The target was a zinc-ribbon domain containing protein from Pseudoalteromonas.

Target sequence: MYLNHLRYGNKPISTNTSVTIEAIENAHWRYSRLKYFPNTVILADIKKQNYAIDPRALYVDIEEKCESCSKAFIFFAQEQQYWFEVLDFWVDSHCTRCFECRKHARYILTLRKRYDMLTSLANKTSSEKAQRKELANTLYCFGIIKNINKVKD

The binder was a nanobody, numbered sequentially along its chain rather than by an antibody scheme.

Starting sequence: QVQLVESGGGMVQPGGSLRLSCAASGFTISSYYMSWVRRAPGKGPEWVSTIERNNGNTDYADSVKGRFTISRDNAKNTLYLQMNSLKPEDTALYYCAKIGSMDDPSRPYWGQGTQVTVSS

Structure prediction before any mutation:
Amino acid sequence: MYLNHLRYGNKPISTNTSVTIEAIENAHWRYSRLKYFPNTVILADIKKQNYAIDPRALYVDIEEKCESCSKAFIFFAQEQQYWFEVLDFWVDSHCTRCFECRKHARYILTLRKRYDMLTSLANKTSSEKAQRKELANTLYCFGIIKNINKVKD
Amino acid sequence: QVQLVESGGGMVQPGGSLRLSCAASGFTISSYYMSWVRRAPGKGPEWVSTIERNNGNTDYADSVKGRFTISRDNAKNTLYLQMNSLKPEDTALYYCAKIGSMDDPSRPYWGQGTQVTVSS
């Protein structure tokens, strides 16, 4: 049913924390619009959060549809805790892509950054010229670079 | 730099209508998920409506579905909320919000809010 997350799997993760539906929907402005799994609640440590108007009082596993591949996935409460309490992402942020599509998007970004860095070098070694050419070809195949002449050079 | 300025709030009787505007500067609104969120007296913030980046697909809270319409005018870089058949329960401070995405979890921006009061 749900796409697999390498760390959290493909099923809701039940917890021992019991709260009412009202408490869940009052915990963050976004929750009333989402399809979530009520038995998956993790209480938040608000002191670790980065927020603009209100903190997110708890996390809950959320059913979502991937913006890139259109397949169903779960944005896990544990993943949210890591995002908002460890990585300091703003608590209003939301997950719009499944794990694999997010990983692919980051991979593409890494390739673009390396390509741009190599392109900016005034004097390139033979290895750097070869790396840039390989990156250009890869980015062309992904549809990121559209000018075939960048691949030939 | 990024600014969101809401307007169009006011007092109205039950059954009335209001149109909220959110003028945006410093970014292109069609490139982001844009939302209306409201805060009723003594309550936390409640999501009202969202318009998706690029494709313009819309979604609404059940409590406002069929009565409220979110839209945007890309030429004016402005977000709108048309509110019809207003109820006393709709009384709240209404915020326009620019929301970051997973790929670029940039800082969210919120306007100052515009007050809507529905009472007889």

The site lay mostly in loops, where the target's aromatic W29, F89 and W90 mixed with its charged R30, D54, D92 and R97, while helices supplied R33 and W83. The nanobody met this surface with both its CDR loops and its framework. All structures and effects described here were computed, and none was confirmed by experiment. Each mutant was made from and compared with the working design, the best so far.

The first mutant carried P108Y, replacing a CDR3 proline that rested against target W90 and D92. Predicted affinity fell. The mutant could not be placed reliably on the target, so it was only a guess that tyrosine was too bulky.

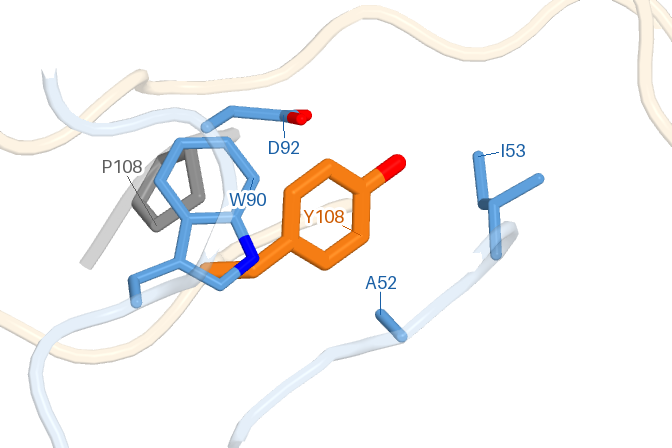
P108Y beside target A52, I53, W90 and D92, with the old side chain gray, the new one orange and target residues blue. Only one of the repeated predictions is pictured each time, with dashes for its possible hydrogen bonds; the text follows the consensus of the predictions, so the two can differ.

Next came S35Y in CDR1 with N54G in CDR2. The serine grazed target W29, and the asparagine had no lasting contact. Predicted affinity rose, and this became the working design. Y35 lay against target W29 and R30 and hydrogen-bonded to R30, while G54 found no partner, making tyrosine the likelier contributor.

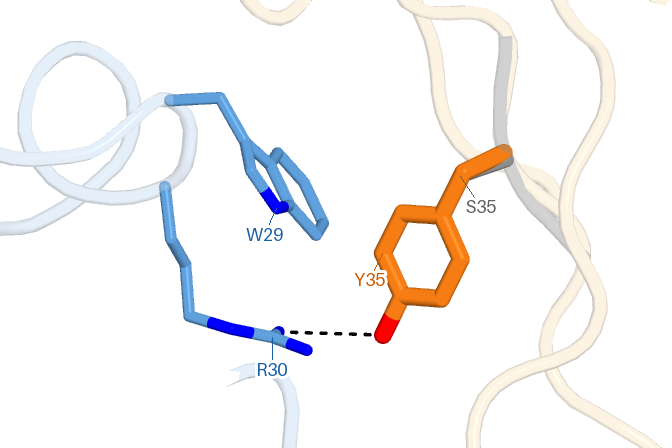
S35Y with target W29 and R30.

Y35S then removed that ring from target W29 and R30 while leaving the binder's G54 in place. The mutation was expected to reduce affinity, so Y35 stayed. Serine made no steady contact, and although contacts also shifted elsewhere, this comparison supported a contribution from tyrosine itself.

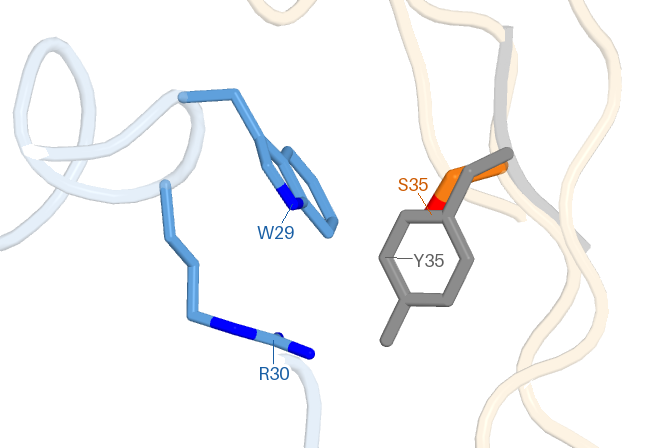
Y35S with target W29 and R30.

In CDR3, P105R replaced a proline with no consistent target partner. Predicted affinity rose, and the mutation was carried forward. The arginine leaned on target F89, and binder M102 gained a backbone hydrogen bond with target H94. A longer side chain and a freer backbone may both have helped the loop settle.

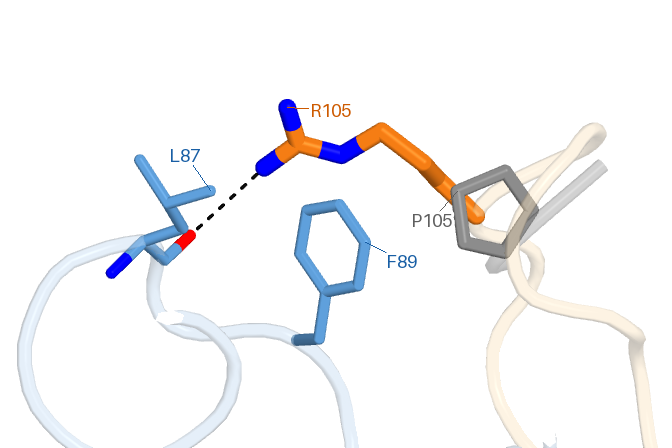
P105R near target L87 and F89.

M102L altered the CDR3 methionine that made this backbone bond and touched target W83, F89, C95 and R102. Predicted affinity held steady, and methionine remained. Leucine lost the bond but met target F75, W83, F89 and S93, apparently an even trade.

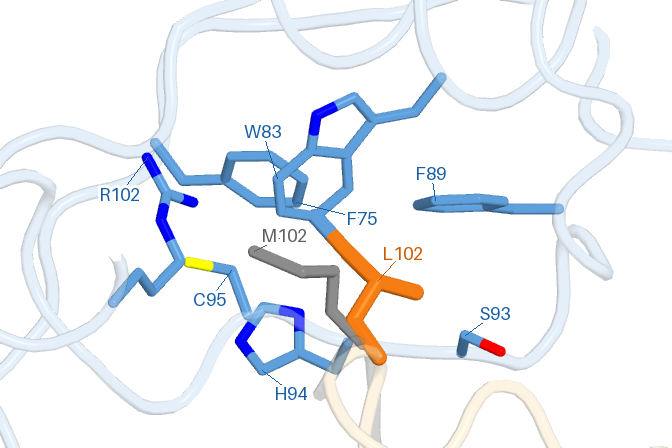
M102L among target F75, W83, F89, S93, H94, C95 and R102.

S106N and R107P changed two CDR3 neighbours: the serine brushed target W90, and the arginine lay against it. With predicted affinity about the same, the pair was not kept. N106 had no steady contact and P107 only grazed W90, but new contacts from binder M102 and D103 may have compensated.

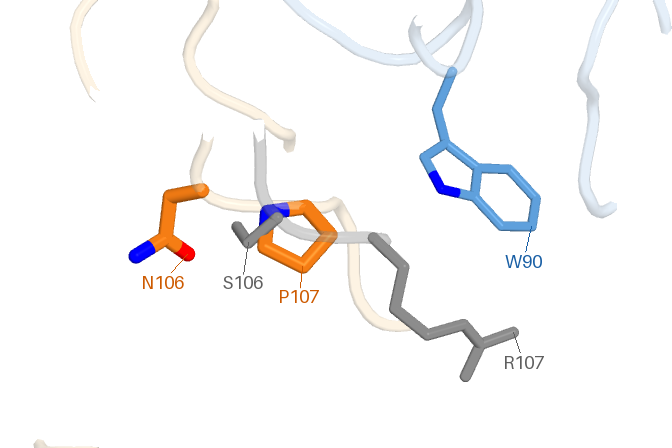
S106N and R107P beside target W90.

Another pair, M102F and R107G, replaced the methionine against target W83, F89, C95 and R102 and the arginine against target W90. Together they lowered predicted affinity. Phenylalanine lost the C95 contact and the backbone bond to target H94, while glycine hardly reached W90. This mutant alone could not separate their effects.

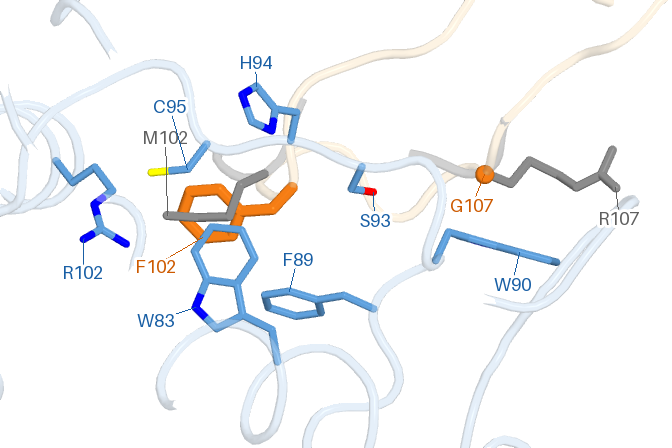
M102F and R107G with target residues including W83, F89, W90 and R102.

M102H put histidine into the methionine's niche among target W83, F89, C95 and R102. No real change in affinity was predicted, and the working design stood. Histidine touched the same four residues without the backbone bond, suggesting that this bond was dispensable.

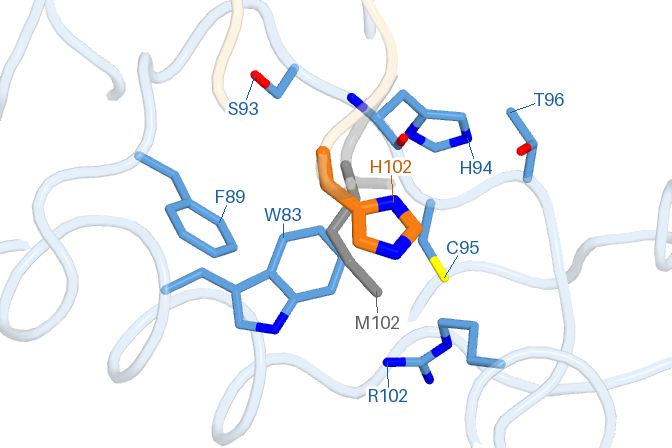
M102H with target residues including W83, F89, C95 and R102.

I99Q changed a CDR3 isoleucine seated against target W29 and D92. Predicted affinity fell sharply. Glutamine left both and merely skimmed target T96, and the binder's M102 lost its backbone bond. A branched, nonpolar side chain probably suited the tryptophan surface better than a polar amide did.

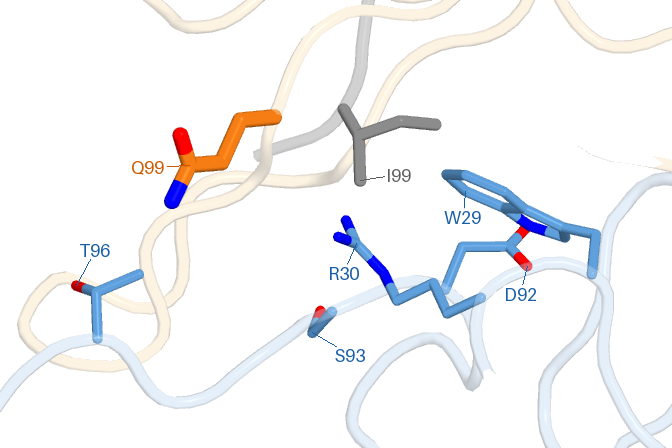
I99Q near target W29, R30, D92, S93 and T96.

R105L and R107S replaced the CDR3 arginines lying on target F89 and W90, respectively. The pair was expected to reduce affinity greatly. Yet leucine still touched F89, and serine both touched and hydrogen-bonded to W90. Apart from binder P108 losing target D92, the contacts offered little explanation.

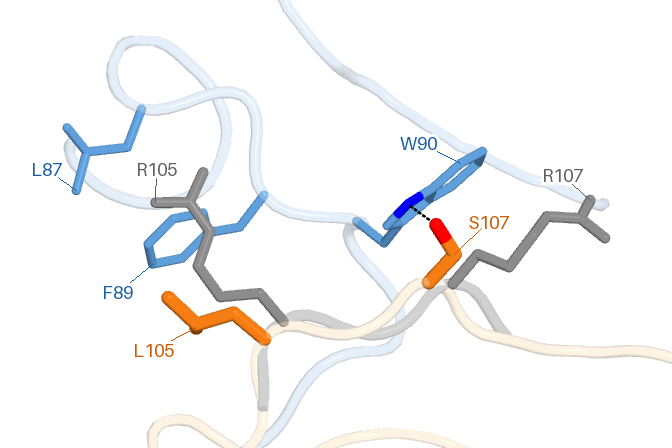
R105L and R107S with target L87, F89 and W90.

S106L enlarged the CDR3 serine at the edge of target W90. Predicted affinity dropped. Leucine made the same glancing contact, leaving the cause unclear.

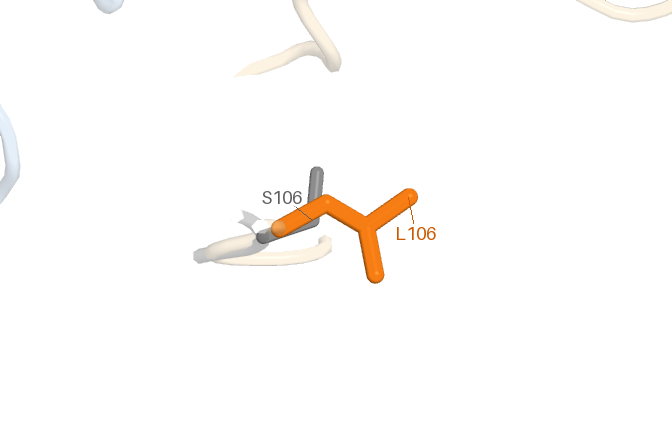
S106L, with no target residue close enough to be drawn.

R107G, now alone, removed the side chain resting on target W90. This too was expected to reduce affinity. Glycine scarcely touched W90, but neither had proline in the tolerated pair with S106N, so added loop flexibility may have mattered alongside the lost contact.

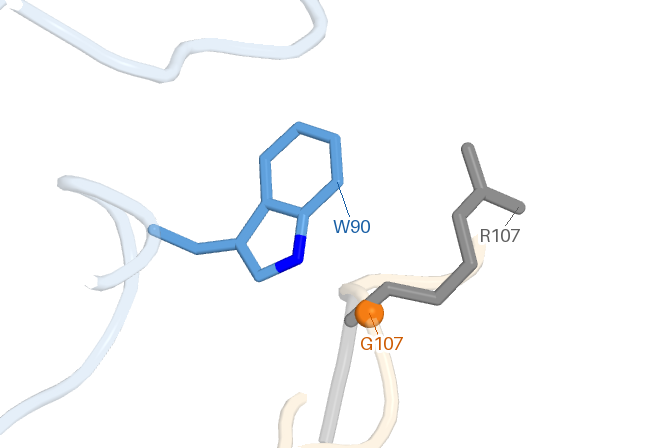
R107G beside target W90.

R105N shortened and neutralized the CDR3 residue against target F89. Predicted affinity was essentially unchanged, and arginine stayed. Asparagine kept the F89 contact and hydrogen-bonded to the backbone of target W90, implying that positive charge was not required here.

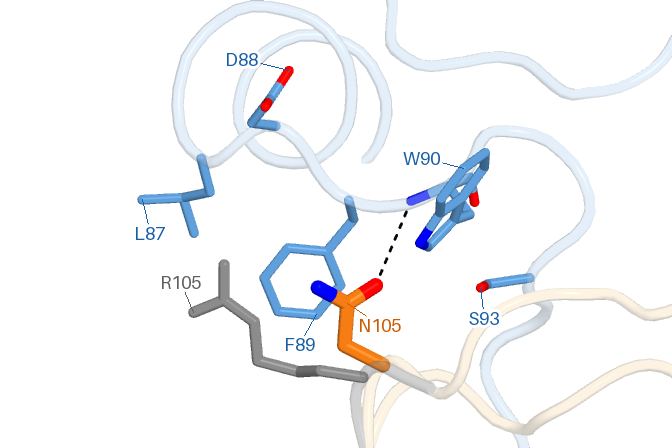
R105N near target L87, D88, F89, W90 and S93.

Y35E was then combined with M102L. The tyrosine had touched target W29 and hydrogen-bonded to R30, and the methionine had sat among target W83, F89, C95 and R102. Predicted affinity fell. Glutamate still touched W29 and formed salt bridges with target R30 and R33, while leucine met four aromatic residues. Since M102L alone had been neutral, losing the tyrosine was the likelier cause.

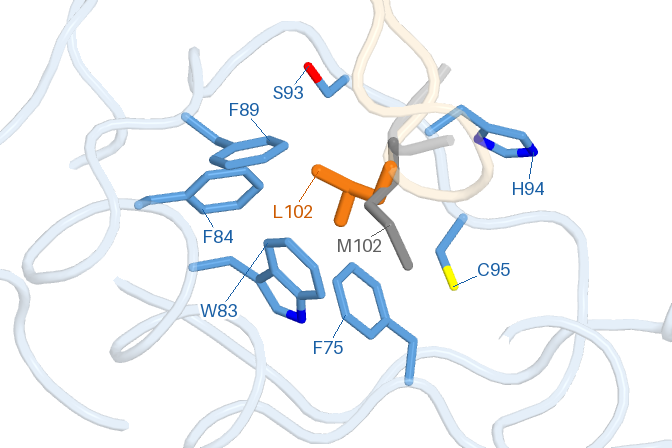
M102L among target F75, W83, F84, F89, S93, H94 and C95.

M102S put a small polar residue where methionine reached target W83, F89, C95 and R102. Predicted affinity barely moved, and methionine was retained. Serine made only faint contacts, and binder R53 lost its salt bridge with target E67. The contacts did not explain this tolerance, but it suggested that a well-surrounded side chain can contribute little.

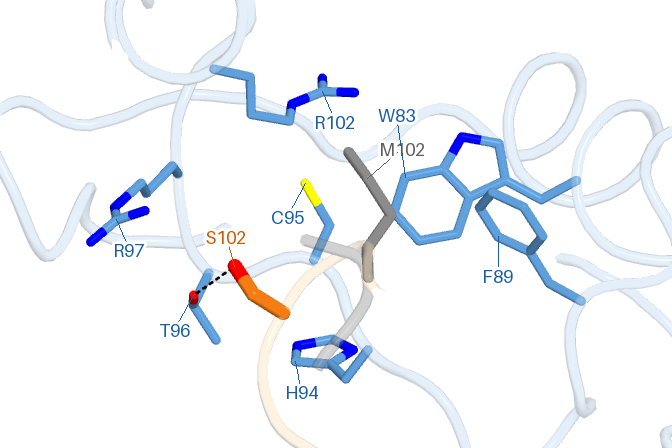
M102S with target residues including W83, H94, T96 and R97.

In CDR2, T50D replaced a threonine that touched and hydrogen-bonded to target R33. The mutation was expected to enhance affinity and joined the working design. Aspartate stayed against R33 and formed a salt bridge, probably benefiting from an opposite charge already within reach.

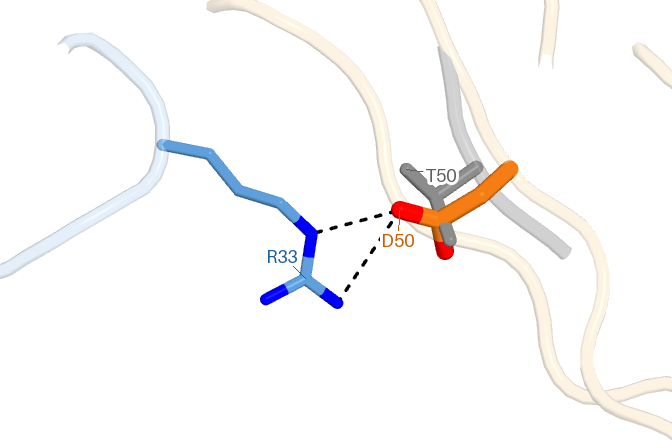
T50D beside target R33.

On this background, Y35E alone replaced the CDR1 tyrosine that engaged target W29 and R30. Predicted affinity fell steeply. Glutamate formed a salt bridge with R30 but left W29, and binder W110 lost its hold on target D92. As in the earlier pair, charge pairing seemed a poor substitute for the aromatic ring.

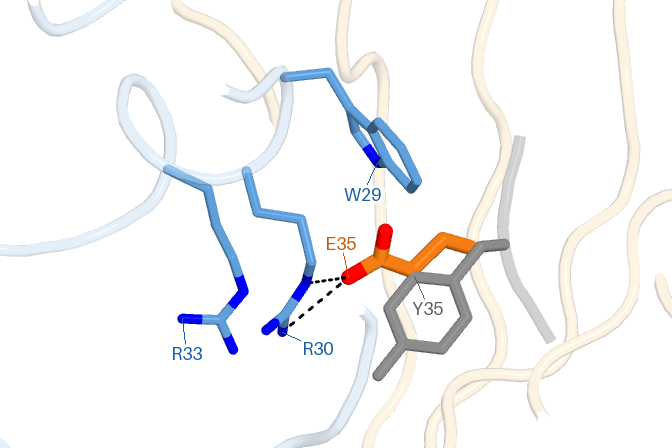
Y35E with target W29, R30 and R33.

M102H was also tested with D50 present, where methionine contacted target W83, F84, F89, S93 and H94. Predicted affinity again stayed level, and the mutation was not adopted. Histidine touched target W83 and R102 and hydrogen-bonded to the H94 backbone, consistent with a position that accepted several arrangements.

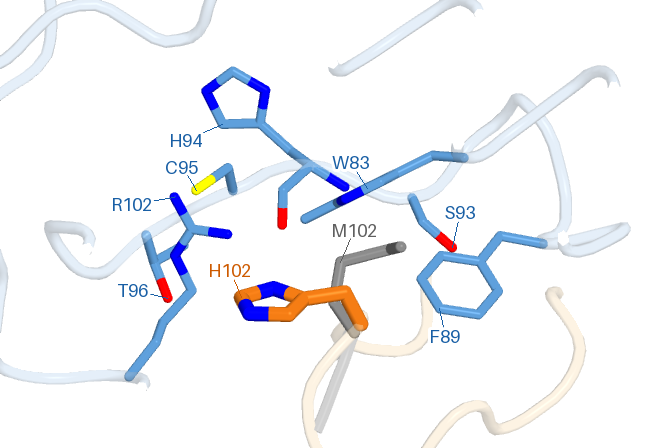
M102H with target residues including W83, F89, H94 and R102.

The best design overall carried S35Y, T50D, N54G and P105R. Its predicted affinity was far above that of the start, and its interface was modelled with moderate confidence.

Final sequence: QVQLVESGGGMVQPGGSLRLSCAASGFTISSYYMYWVRRAPGKGPEWVSDIERGNGNTDYADSVKGRFTISRDNAKNTLYLQMNSLKPEDTALYYCAKIGSMDDRSRPYWGQGTQVTVSS

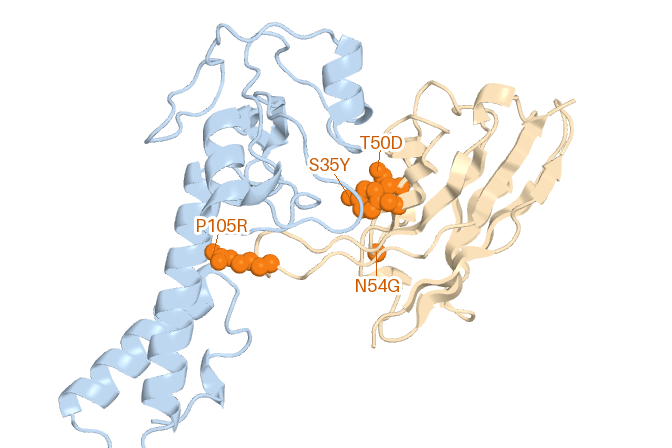
The whole final complex, with the target pale blue, the binder pale orange and side chains that differ from the start as orange spheres.

The predictions favored a binder that covered target W29, using tyrosine at position 35, which also hydrogen-bonded to target R30, and nonpolar isoleucine at 99. They also favored aspartate at 50, opposite target R33. The binder's framework, never varied, completed this face: V37, P45, W47 and W110 gathered around target W29, and R39 paired with target D54.

In CDR3, the predictions preferred a side chain at 105 that reached target F89, with arginine and asparagine serving alike, and supported keeping R107 and P108 against target W90. Binder position 102 was permissive, accepting leucine, histidine or serine in place of methionine. The changes to avoid on predicted affinity were serine or glutamate at 35, glutamine at 99, leucine at 106, glycine at 107, tyrosine at 108, and R105L combined with R107S. A new salt bridge was favored where it built on an existing polar contact, but not where it cost the aromatic ring against target W29.